# Reworking a helical minibinder against a terminase

The binder covers a mostly helical surface of its target, a terminase, in a sequence that may represent just one domain of the protein. Leucines, isoleucines, alanines and a valine form a nonpolar strip there, bordered by polar and acidic side chains.

Target sequence: MAKNDTKQELARVLYLSGLPQEDILQKVDVSRQTLSRWVNTLGWKEMRAARSITRPQLVNRLLESINALLDKAGEPGNEDMLSGIGDKLVKTATAIEKLEKKSNVVDRVDTLIDFERWLEENRGGYPGMTGETFRLVNRLHNDYLNAIFSQKGGSL

Starting binder, 71 residues: GKLEEVEKEWEKMERRKRAARRVFRMMKKKIEDEHGGDEAEEKVKELRKIFELLIRLNEEQFAQKALEILN

The two are predicted to dock like this:
């Protein structure tokens, strides 16, 4: 049984991935008015803008930190600092791994959306891909997204 | 020229990879000195995954930088 919290989190993930609101309405069972209210009152526009700018910048800064730490570890005379450098390397690499995992959820959403668009454009070459079958693919993708989102607790 | 710039970036990558392996070996020894058998093996296994990520990130960064230089 899907709760309103789950619907809102799914809509949020789809919006932050760049999906137009009309396409979100096809995937999430909420009114146009409700979705518009969420987008406009919960800071999602600002989050989408900040995420597209901030996330690559944050990963780049973490990579620069890793490089500086590795350069320091490679210099003669830093043997007494190597344990602290190693701890920082592990923490920094773990932060990147976590950021990439959250990006993986967004990438899967984008891939499913891209596949549906490709399928619609090319279904004429697949005799069994009737309108009814295409609607089944859409429903299965929605059910899949809801399943993985509930399983992970919607962390994005 | 451009080839010299790529070579300098490649040397940075290799130096950083060697440093990462050195740090990994030191941290692995520390884990093995502080922990017993199965616990040490699990901790080293997770540590190895992280350092393999560090090496892959360094290689990807070099590849991207080399393409930028040559383009």
């Amino acid at each position: 049984m899907a709760k309103n919290d789950t619907k809102q989190e799914l809509a949020r993930v789809l919006y932050l991935s760049g999906l137009p609101q009309e396409d979100i309405l096809q995937k999430v069972d909420v009114s146009r008015q409700t979705l518009s209210r969420w987008v406009n009152t919960l800071g999602w526009k600002e989050m989408r803008a900040a995420r597209s700018i901030t996330r690559p910048q944050l990963v780049n800064r973490l990579l620069e930190s890793i490089n500086a730490l590795l350069d320091k570890a490679g210099e003669p005379g830093n043997e007494d600092m190597l344990s602290g450098i190693g701890d920082k390397l592990v923490k920094t690499a773990t932060a990147i791994e976590k950021l990439e995992k959250k990006s993986n959820v967004v990438d899967r959403v984008d891939t499913l959306i891209d596949f549906e668009r490709w399928l619609e454009e090319n279904r004429g070459g697949y005799p069994g891909m009737t309108g009814e079958t295409f609607r089944l693919v859409n429903r299965l993708h929605n059910d899949y997204l809801n399943a993985i989102f509930s399983q992970k607790g919607g962390s994005l | 020229g451009k080839l010299e710039e790529v070579e300098k970036e490649w040397e940075k990558m290799e130096r950083r990879k060697r440093a990462a392996r050195r740090v990994f070996r030191m941290m692995k020894k520390k884990i093995e000195d502080e922990h017993g058998g199965d616990e040490a093996e699990e901790k080293v296994k997770e540590l190895r995954k992280i350092f393999e990520l560090l090496i892959r990130l360094n290689e990807e960064q070099f590849a991207q930088k080399a393409l930028e230089i040559l383009n």

All structures and changes in binding described here are computational predictions, not experimental observations.

The binder lays two helices on this surface. From the first, Arg16 and Arg22 form salt bridges with the target's Asp71 and Glu79, while Met26 and Met27 lie along the stretch from target Leu82 to Val90. The second presents Ile50, Leu53, Leu54 and Leu57 to the nonpolar strip. Each round makes a pair of changes to the template, the best design so far, and compares the variant with it.

## The acidic border around Asp71

Round 1 changes binder Arg16 to Val and Arg22 to Tyr. Besides its salt bridge to Asp71, Arg16 rests on target Asn67 and Leu70. Arg22 pairs with Glu79 and hydrogen-bonds to the backbone of target Ala73. The variant underperforms by a wide margin in silico, and no reliable bound structure emerges. Neither replacement is charged, so the likely cost is the loss of electrostatic pairing along this border.

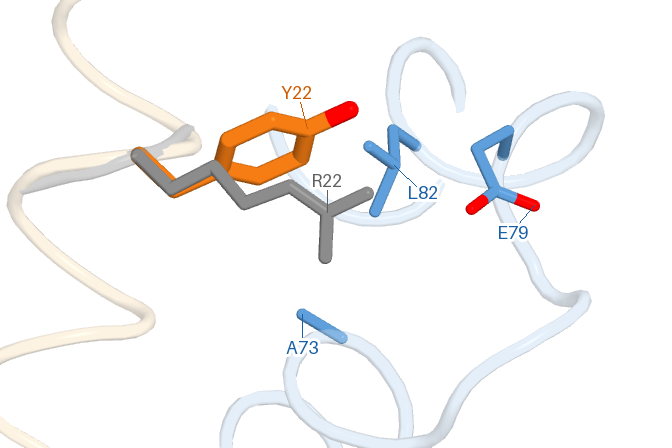
Arg22 to Tyr, laid onto the earlier design's pose near target Ala73, Glu79 and Leu82, with the old side chain gray, the new one orange and target residues blue. The close-ups each come from a single predicted structure, whose polar contacts are dashed; a bond that most other predictions lack is treated as absent in the text.

Round 2 takes binder Arg16, the partner of Asp71, to Phe, and Ile50, which sits on target Val90, to Val. In silico, this pair underperforms badly, and its placement on the target is uncertain. A phenyl ring could cover target Leu70 but offers nothing to a carboxylate, and the shorter valine may reach Val90 less well.

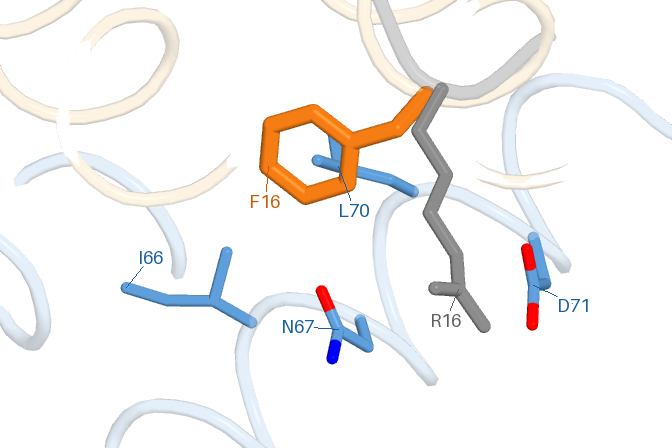
Arg16 to Phe, superimposed on the earlier pose beside target Ile66, Asn67, Leu70 and Asp71.

In round 3, binder Arg16 goes to Asn and Gln61 to Met. Both original residues touch target Asn67, the glutamine through a hydrogen bond. The result underperforms severely in silico, again without a dependable pose. Asparagine is polar but short and neutral. With branched, aromatic and amide replacements all faring poorly, position 16 seems to need arginine's reach and charge, although a second change clouds each comparison.

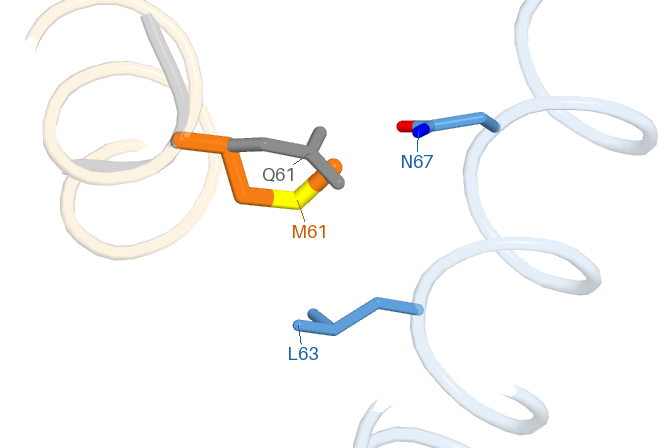
Gln61 to Met, placed on the earlier pose with target Leu63 and Asn67.

## The flanks at Glu97 and Ala73

Round 4 changes Lys49 to Arg and Phe62 to Tyr on the binder's second helix, where neither has a steady contact with the target. This variant outperforms the template in silico and takes its place. Arg49 forms a salt bridge with target Glu97, while Tyr62 remains unengaged. Arginine's broad guanidinium group may hold a carboxylate more steadily than lysine's amine does. That is the visible explanation, but a contribution from the tyrosine cannot be excluded.

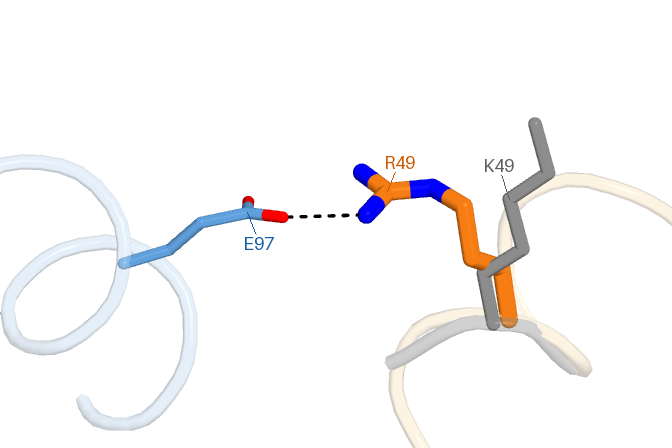
Lys49 to Arg, shown with target Glu97.

Round 5 changes binder Ala19, which lies against target Ala73, to Trp, and Met27, which covers target Gly86, to Gln. The design underperforms heavily in silico. Trp19 meets target Gly74 and Leu82, and Gln27 touches Gly86 and Val90. Elsewhere, binder Asn58 gains a hydrogen bond to Asn67, but Arg22 loses its bond to the Ala73 backbone, Leu53 leaves target Ala93, and Ile50 slides from Val90 to Ala93. A bulky indole in a space suited to a methyl group may be shifting the binder, and glutamine is probably a poorer match than methionine for a nonpolar patch.

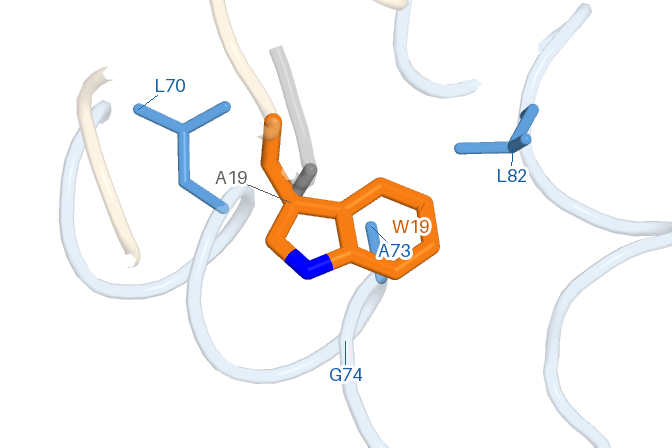
Ala19 to Trp among target Leu70, Ala73, Gly74 and Leu82.

## The nonpolar strip and its margins

Round 6 combines binder Arg22 to Lys with Leu54 to Ala. Arg22 reaches the Ala73 backbone and, in the starting design, Glu79, while Leu54 nestles among target Ile66, Leu89 and Ala93. Here the variant underperforms drastically in silico, with no trustworthy docked arrangement. Alanine may leave a cavity in the middle of the interface, and lysine keeps the charge but may not reproduce arginine's hydrogen bonding.

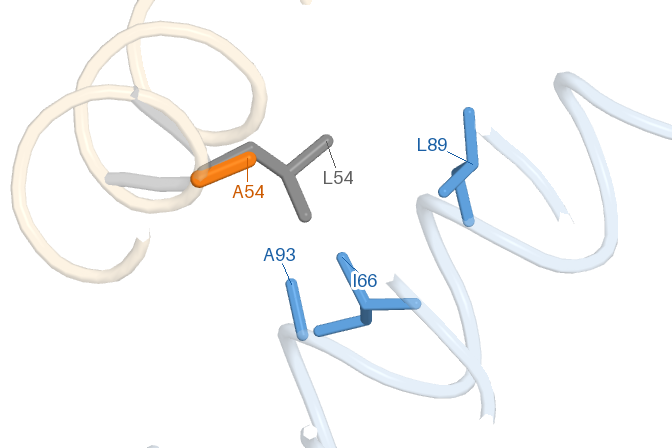
Leu54 to Ala, overlaid on the earlier pose with target Ile66, Leu89 and Ala93.

In round 7, binder Leu54 leaves that same pocket to Met, and Arg16, which spans target Asn67, Leu70 and Asp71, changes to Trp. These changes underperform by a large margin in silico, and the binding mode is unresolved. Every variant lacking Arg16 has behaved this way, so the round says little about methionine at position 54.

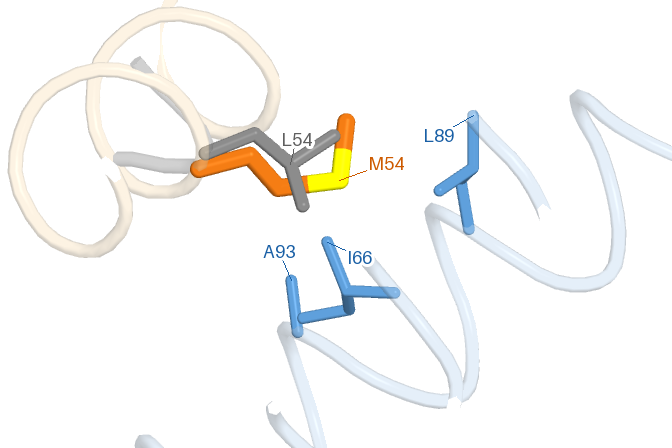
Leu54 to Met, set onto the earlier pose against target Ile66, Leu89 and Ala93.

Round 8 changes binder Ile50 to Tyr and Gln61 to Asn. In the template, Ile50 contacts target Val90, and Gln61 leans on target Leu63 while hydrogen-bonding to Asn67. The pair underperforms in silico. Tyr50 spreads over Val90, Ala93 and Glu97, whereas Asn61 keeps Leu63 but loses the hydrogen bond. The shorter amide probably cannot reach, and the tyrosine's wider footprint brings no net gain in this pairing.

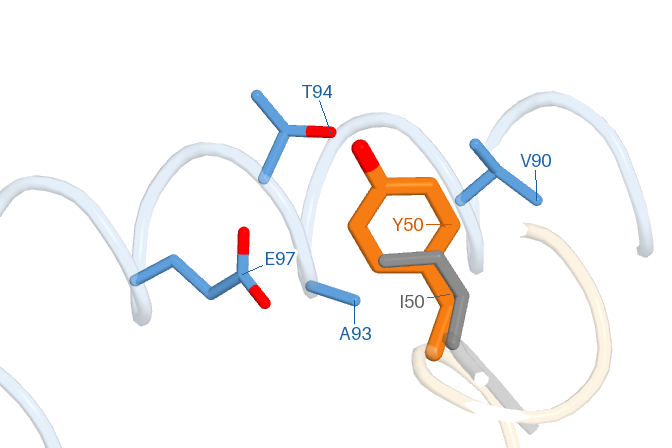
Ile50 to Tyr with target Val90, Ala93, Thr94 and Glu97.

Round 9 changes binder Phe51, which lies on target Leu89, to Asn, and Asn58, which only grazes target Asn67, to His. In silico, the variant underperforms. His58 hydrogen-bonds to Asn67, but Asn51 has no stable partner. Binder Ala19 and Ala20 settle on Leu70 and Val23 on Leu89, while Ile50 loses Val90 and Leu54 loses Leu89. Removing the aromatic ring may loosen the nonpolar packing by more than the new bond repays.

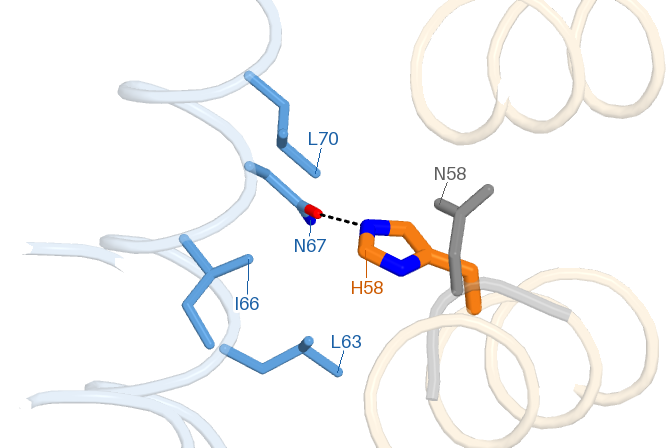
Asn58 to His beside target Leu63, Ile66, Asn67 and Leu70.

Round 10 changes binder Ala20, in light contact with target Leu70, to Phe, together with Gln61 to Asn at target Leu63 and Asn67. It underperforms sharply in silico, and the model cannot place the binder with confidence. Asn61 came with a milder setback in round 8, which suggests that there is too little room for a ring at position 20.

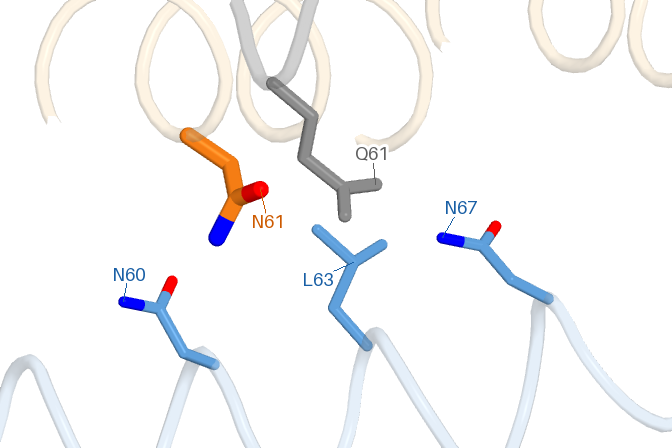
Gln61 to Asn with target Asn60, Leu63 and Asn67.

In round 11, binder Arg49, paired with target Glu97, reverts to Lys, and Leu54, set among Ile66, Leu89 and Ala93, changes to Val. The variant roughly matches the template in silico and is not carried forward. Lys49 only brushes Glu97, and Val54 makes faint contact with Ile66, Leu70 and Ala93. Binder Leu53 loses Ala93, but Ala19 moves from Ala73 to Leu70, Val23 gains Leu89 and Met27 gains Val90. This repacking may compensate, so neither Arg49 nor Leu54 appears indispensable.

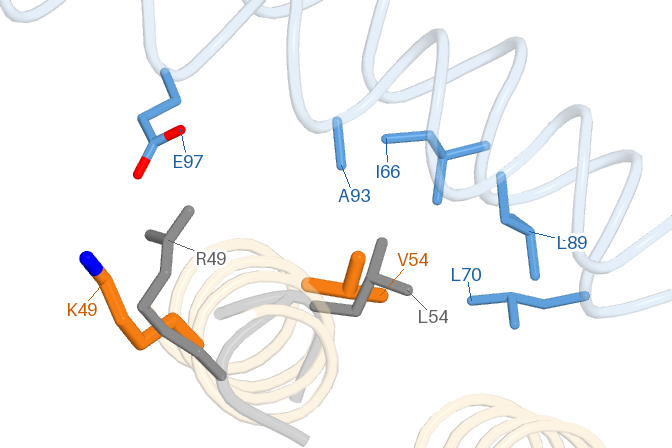
Leu54 to Val and Arg49 to Lys, with target Ile66, Leu70, Leu89, Ala93 and Glu97.

## From Leu63 across to Ser83

Round 12 changes binder Asn58 to Gln and Gln61 to Trp. Asn58 scarcely reaches target Asn67, while Gln61 hydrogen-bonds to it and touches Leu63. The combination outperforms in silico and becomes the template. Gln58 now supplies the hydrogen bond to Asn67 and also rests on Leu70, Trp61 lies across target Leu63 and Glu64, and binder Ala19 gains Leu70. The changes look complementary: the longer amide takes over the polar role, leaving position 61 to cover surface with a large ring. Their separate contributions are untested.

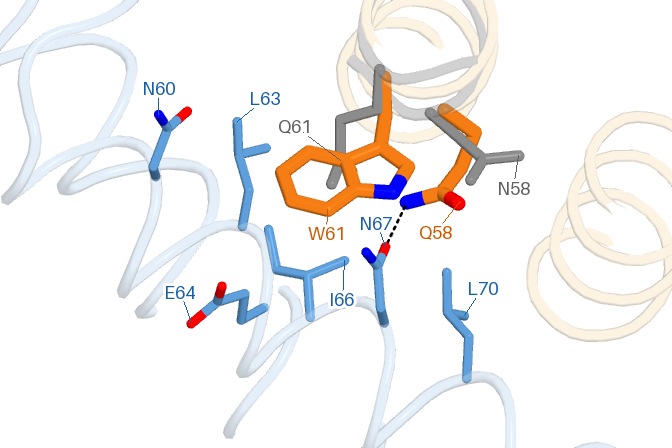
Gln61 to Trp and Asn58 to Gln, with the old binder laid onto the new pose, near target Asn60, Leu63, Glu64, Ile66, Asn67 and Leu70.

Round 13 changes binder Arg49 to Lys and Ile50 to Lys, residues that contact target Glu97 and Val90 respectively. The result underperforms in silico. Lys49 disengages, while Lys50 takes up the salt bridge to Glu97, hydrogen-bonds to target Thr94 and lies on Ala93. Binder Phe51 also picks up Leu89. The salt bridge has merely moved, however, and exposed polar contacts may not make up for isoleucine's hold on Val90.

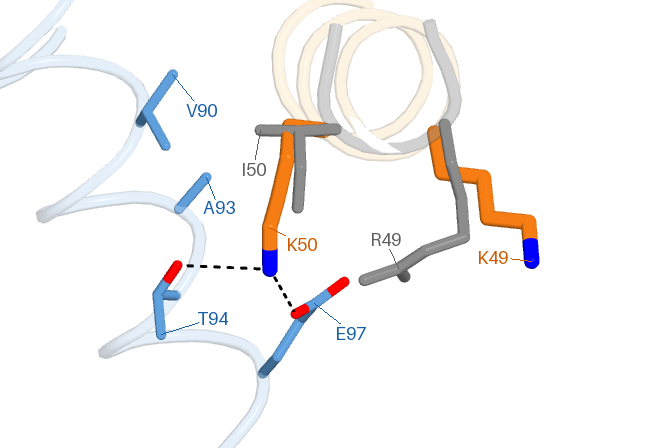
Ile50 to Lys and Arg49 to Lys, with target Val90, Ala93, Thr94 and Glu97.

Round 14 changes binder Val23 to Ala and Leu67 to Phe. Val23 lightly touches target Ala73, Leu82, Gly86 and Leu89, and Leu67 has no lasting target contact. In silico, the variant underperforms greatly. Ala23 skims only Gly86 and Leu89, and Phe67 stays off the target. Binder Met27 gains Asp87 and Val90, and Phe51 gains Val90, but Lys30 loses its hydrogen bond to target Ser83. Valine may fill space that sets the first helix's position, though the contacts do not fully explain so large a drop.

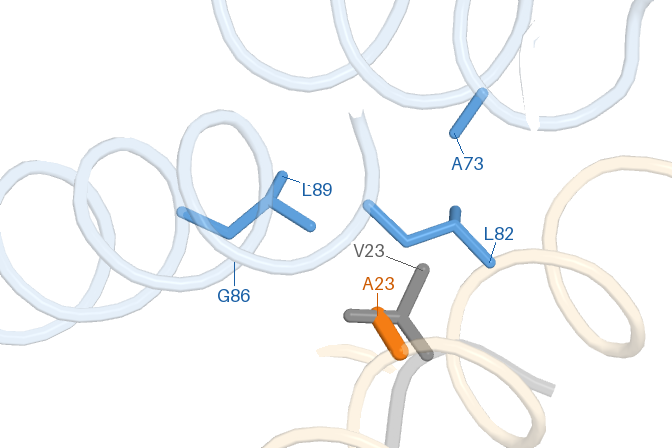
Val23 to Ala among target Ala73, Leu82, Gly86 and Leu89.

In round 15, binder Met26, lying on target Leu82 and Ser83, changes to Tyr, and Trp61, lying on Leu63 and Glu64, changes to His. This design underperforms in silico. Tyr26 keeps the methionine's partners and Phe51 gains Leu89, but His61 makes only glancing contact with Asn67. The likeliest cause is that the smaller, more polar ring leaves Leu63 less covered.

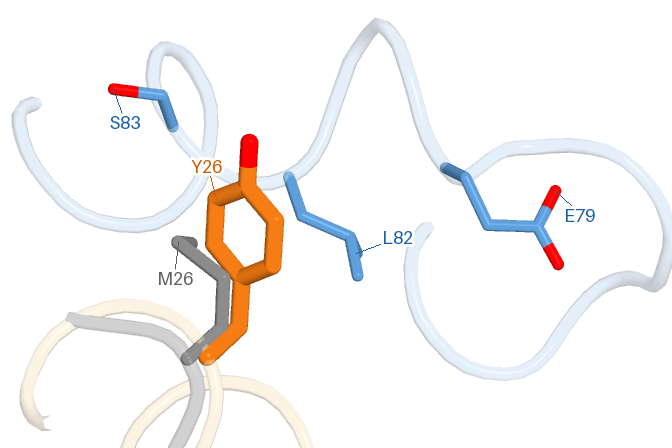
Met26 to Tyr beside target Glu79, Leu82 and Ser83.

## The periphery

Round 16 changes His35 to Ser in the binder's loop and Ala63 to Ile in its second helix. Neither original residue steadily touches the target. The variant underperforms in silico. The replacements make no steady contact either, so the interface offers no explanation, and an effect on the binder's own fold is only a possibility.

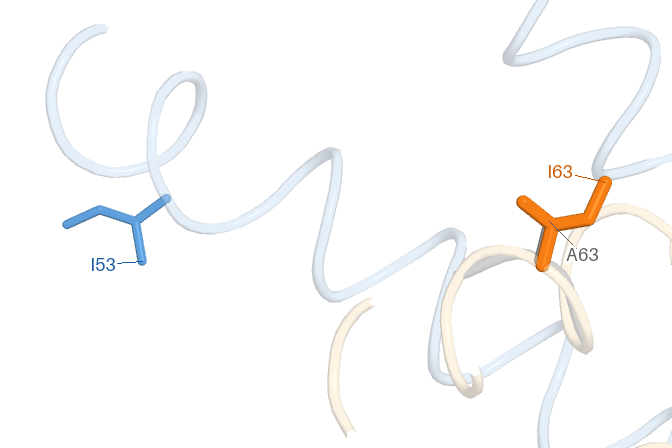
Binder Ala63 to Ile, shown with target Ile53.

## The whole interface

The best design is the template from round 12, carrying Lys49 to Arg, Asn58 to Gln, Gln61 to Trp and Phe62 to Tyr. It far outperforms the starting binder in silico, and its interface is predicted with confidence.

Final binder: GKLEEVEKEWEKMERRKRAARRVFRMMKKKIEDEHGGDEAEEKVKELRRIFELLIRLQEEWYAQKALEILN

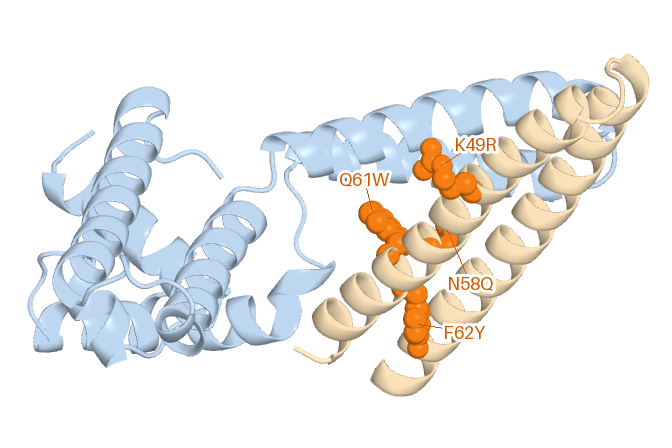
The whole final complex, with the target pale blue, the binder pale orange and side chains that differ from the start as orange spheres.

Because the changes come in pairs, preferences at single positions are inferences. Along the border, the predictions favor long, positively charged binder side chains, above all Arg16 against target Asp71. They also support keeping Arg22 at the Ala73 backbone and Lys30 at Ser83. Arg49 against Glu97 looks helpful but less critical, and binder Glu60 adds a salt bridge to target Arg55 in the final model.

Over the nonpolar strip, they favor medium-sized hydrophobic residues: binder Ile50 on Val90, Leu53 on Ala93, Leu54 among Ile66, Leu89 and Ala93, and Leu57 on Leu63 and Ile96, with Met26 and Met27 covering Leu82 and Gly86. At the Leu63 end, the favored arrangement is a glutamine at 58 that reaches Asn67, paired with a tryptophan at 61. The predictions argue against bulky rings at binder positions 19 and 20, alanine at 23 or 54, polar replacements at 27, 50 or 51, and any neutral substitute for Arg16.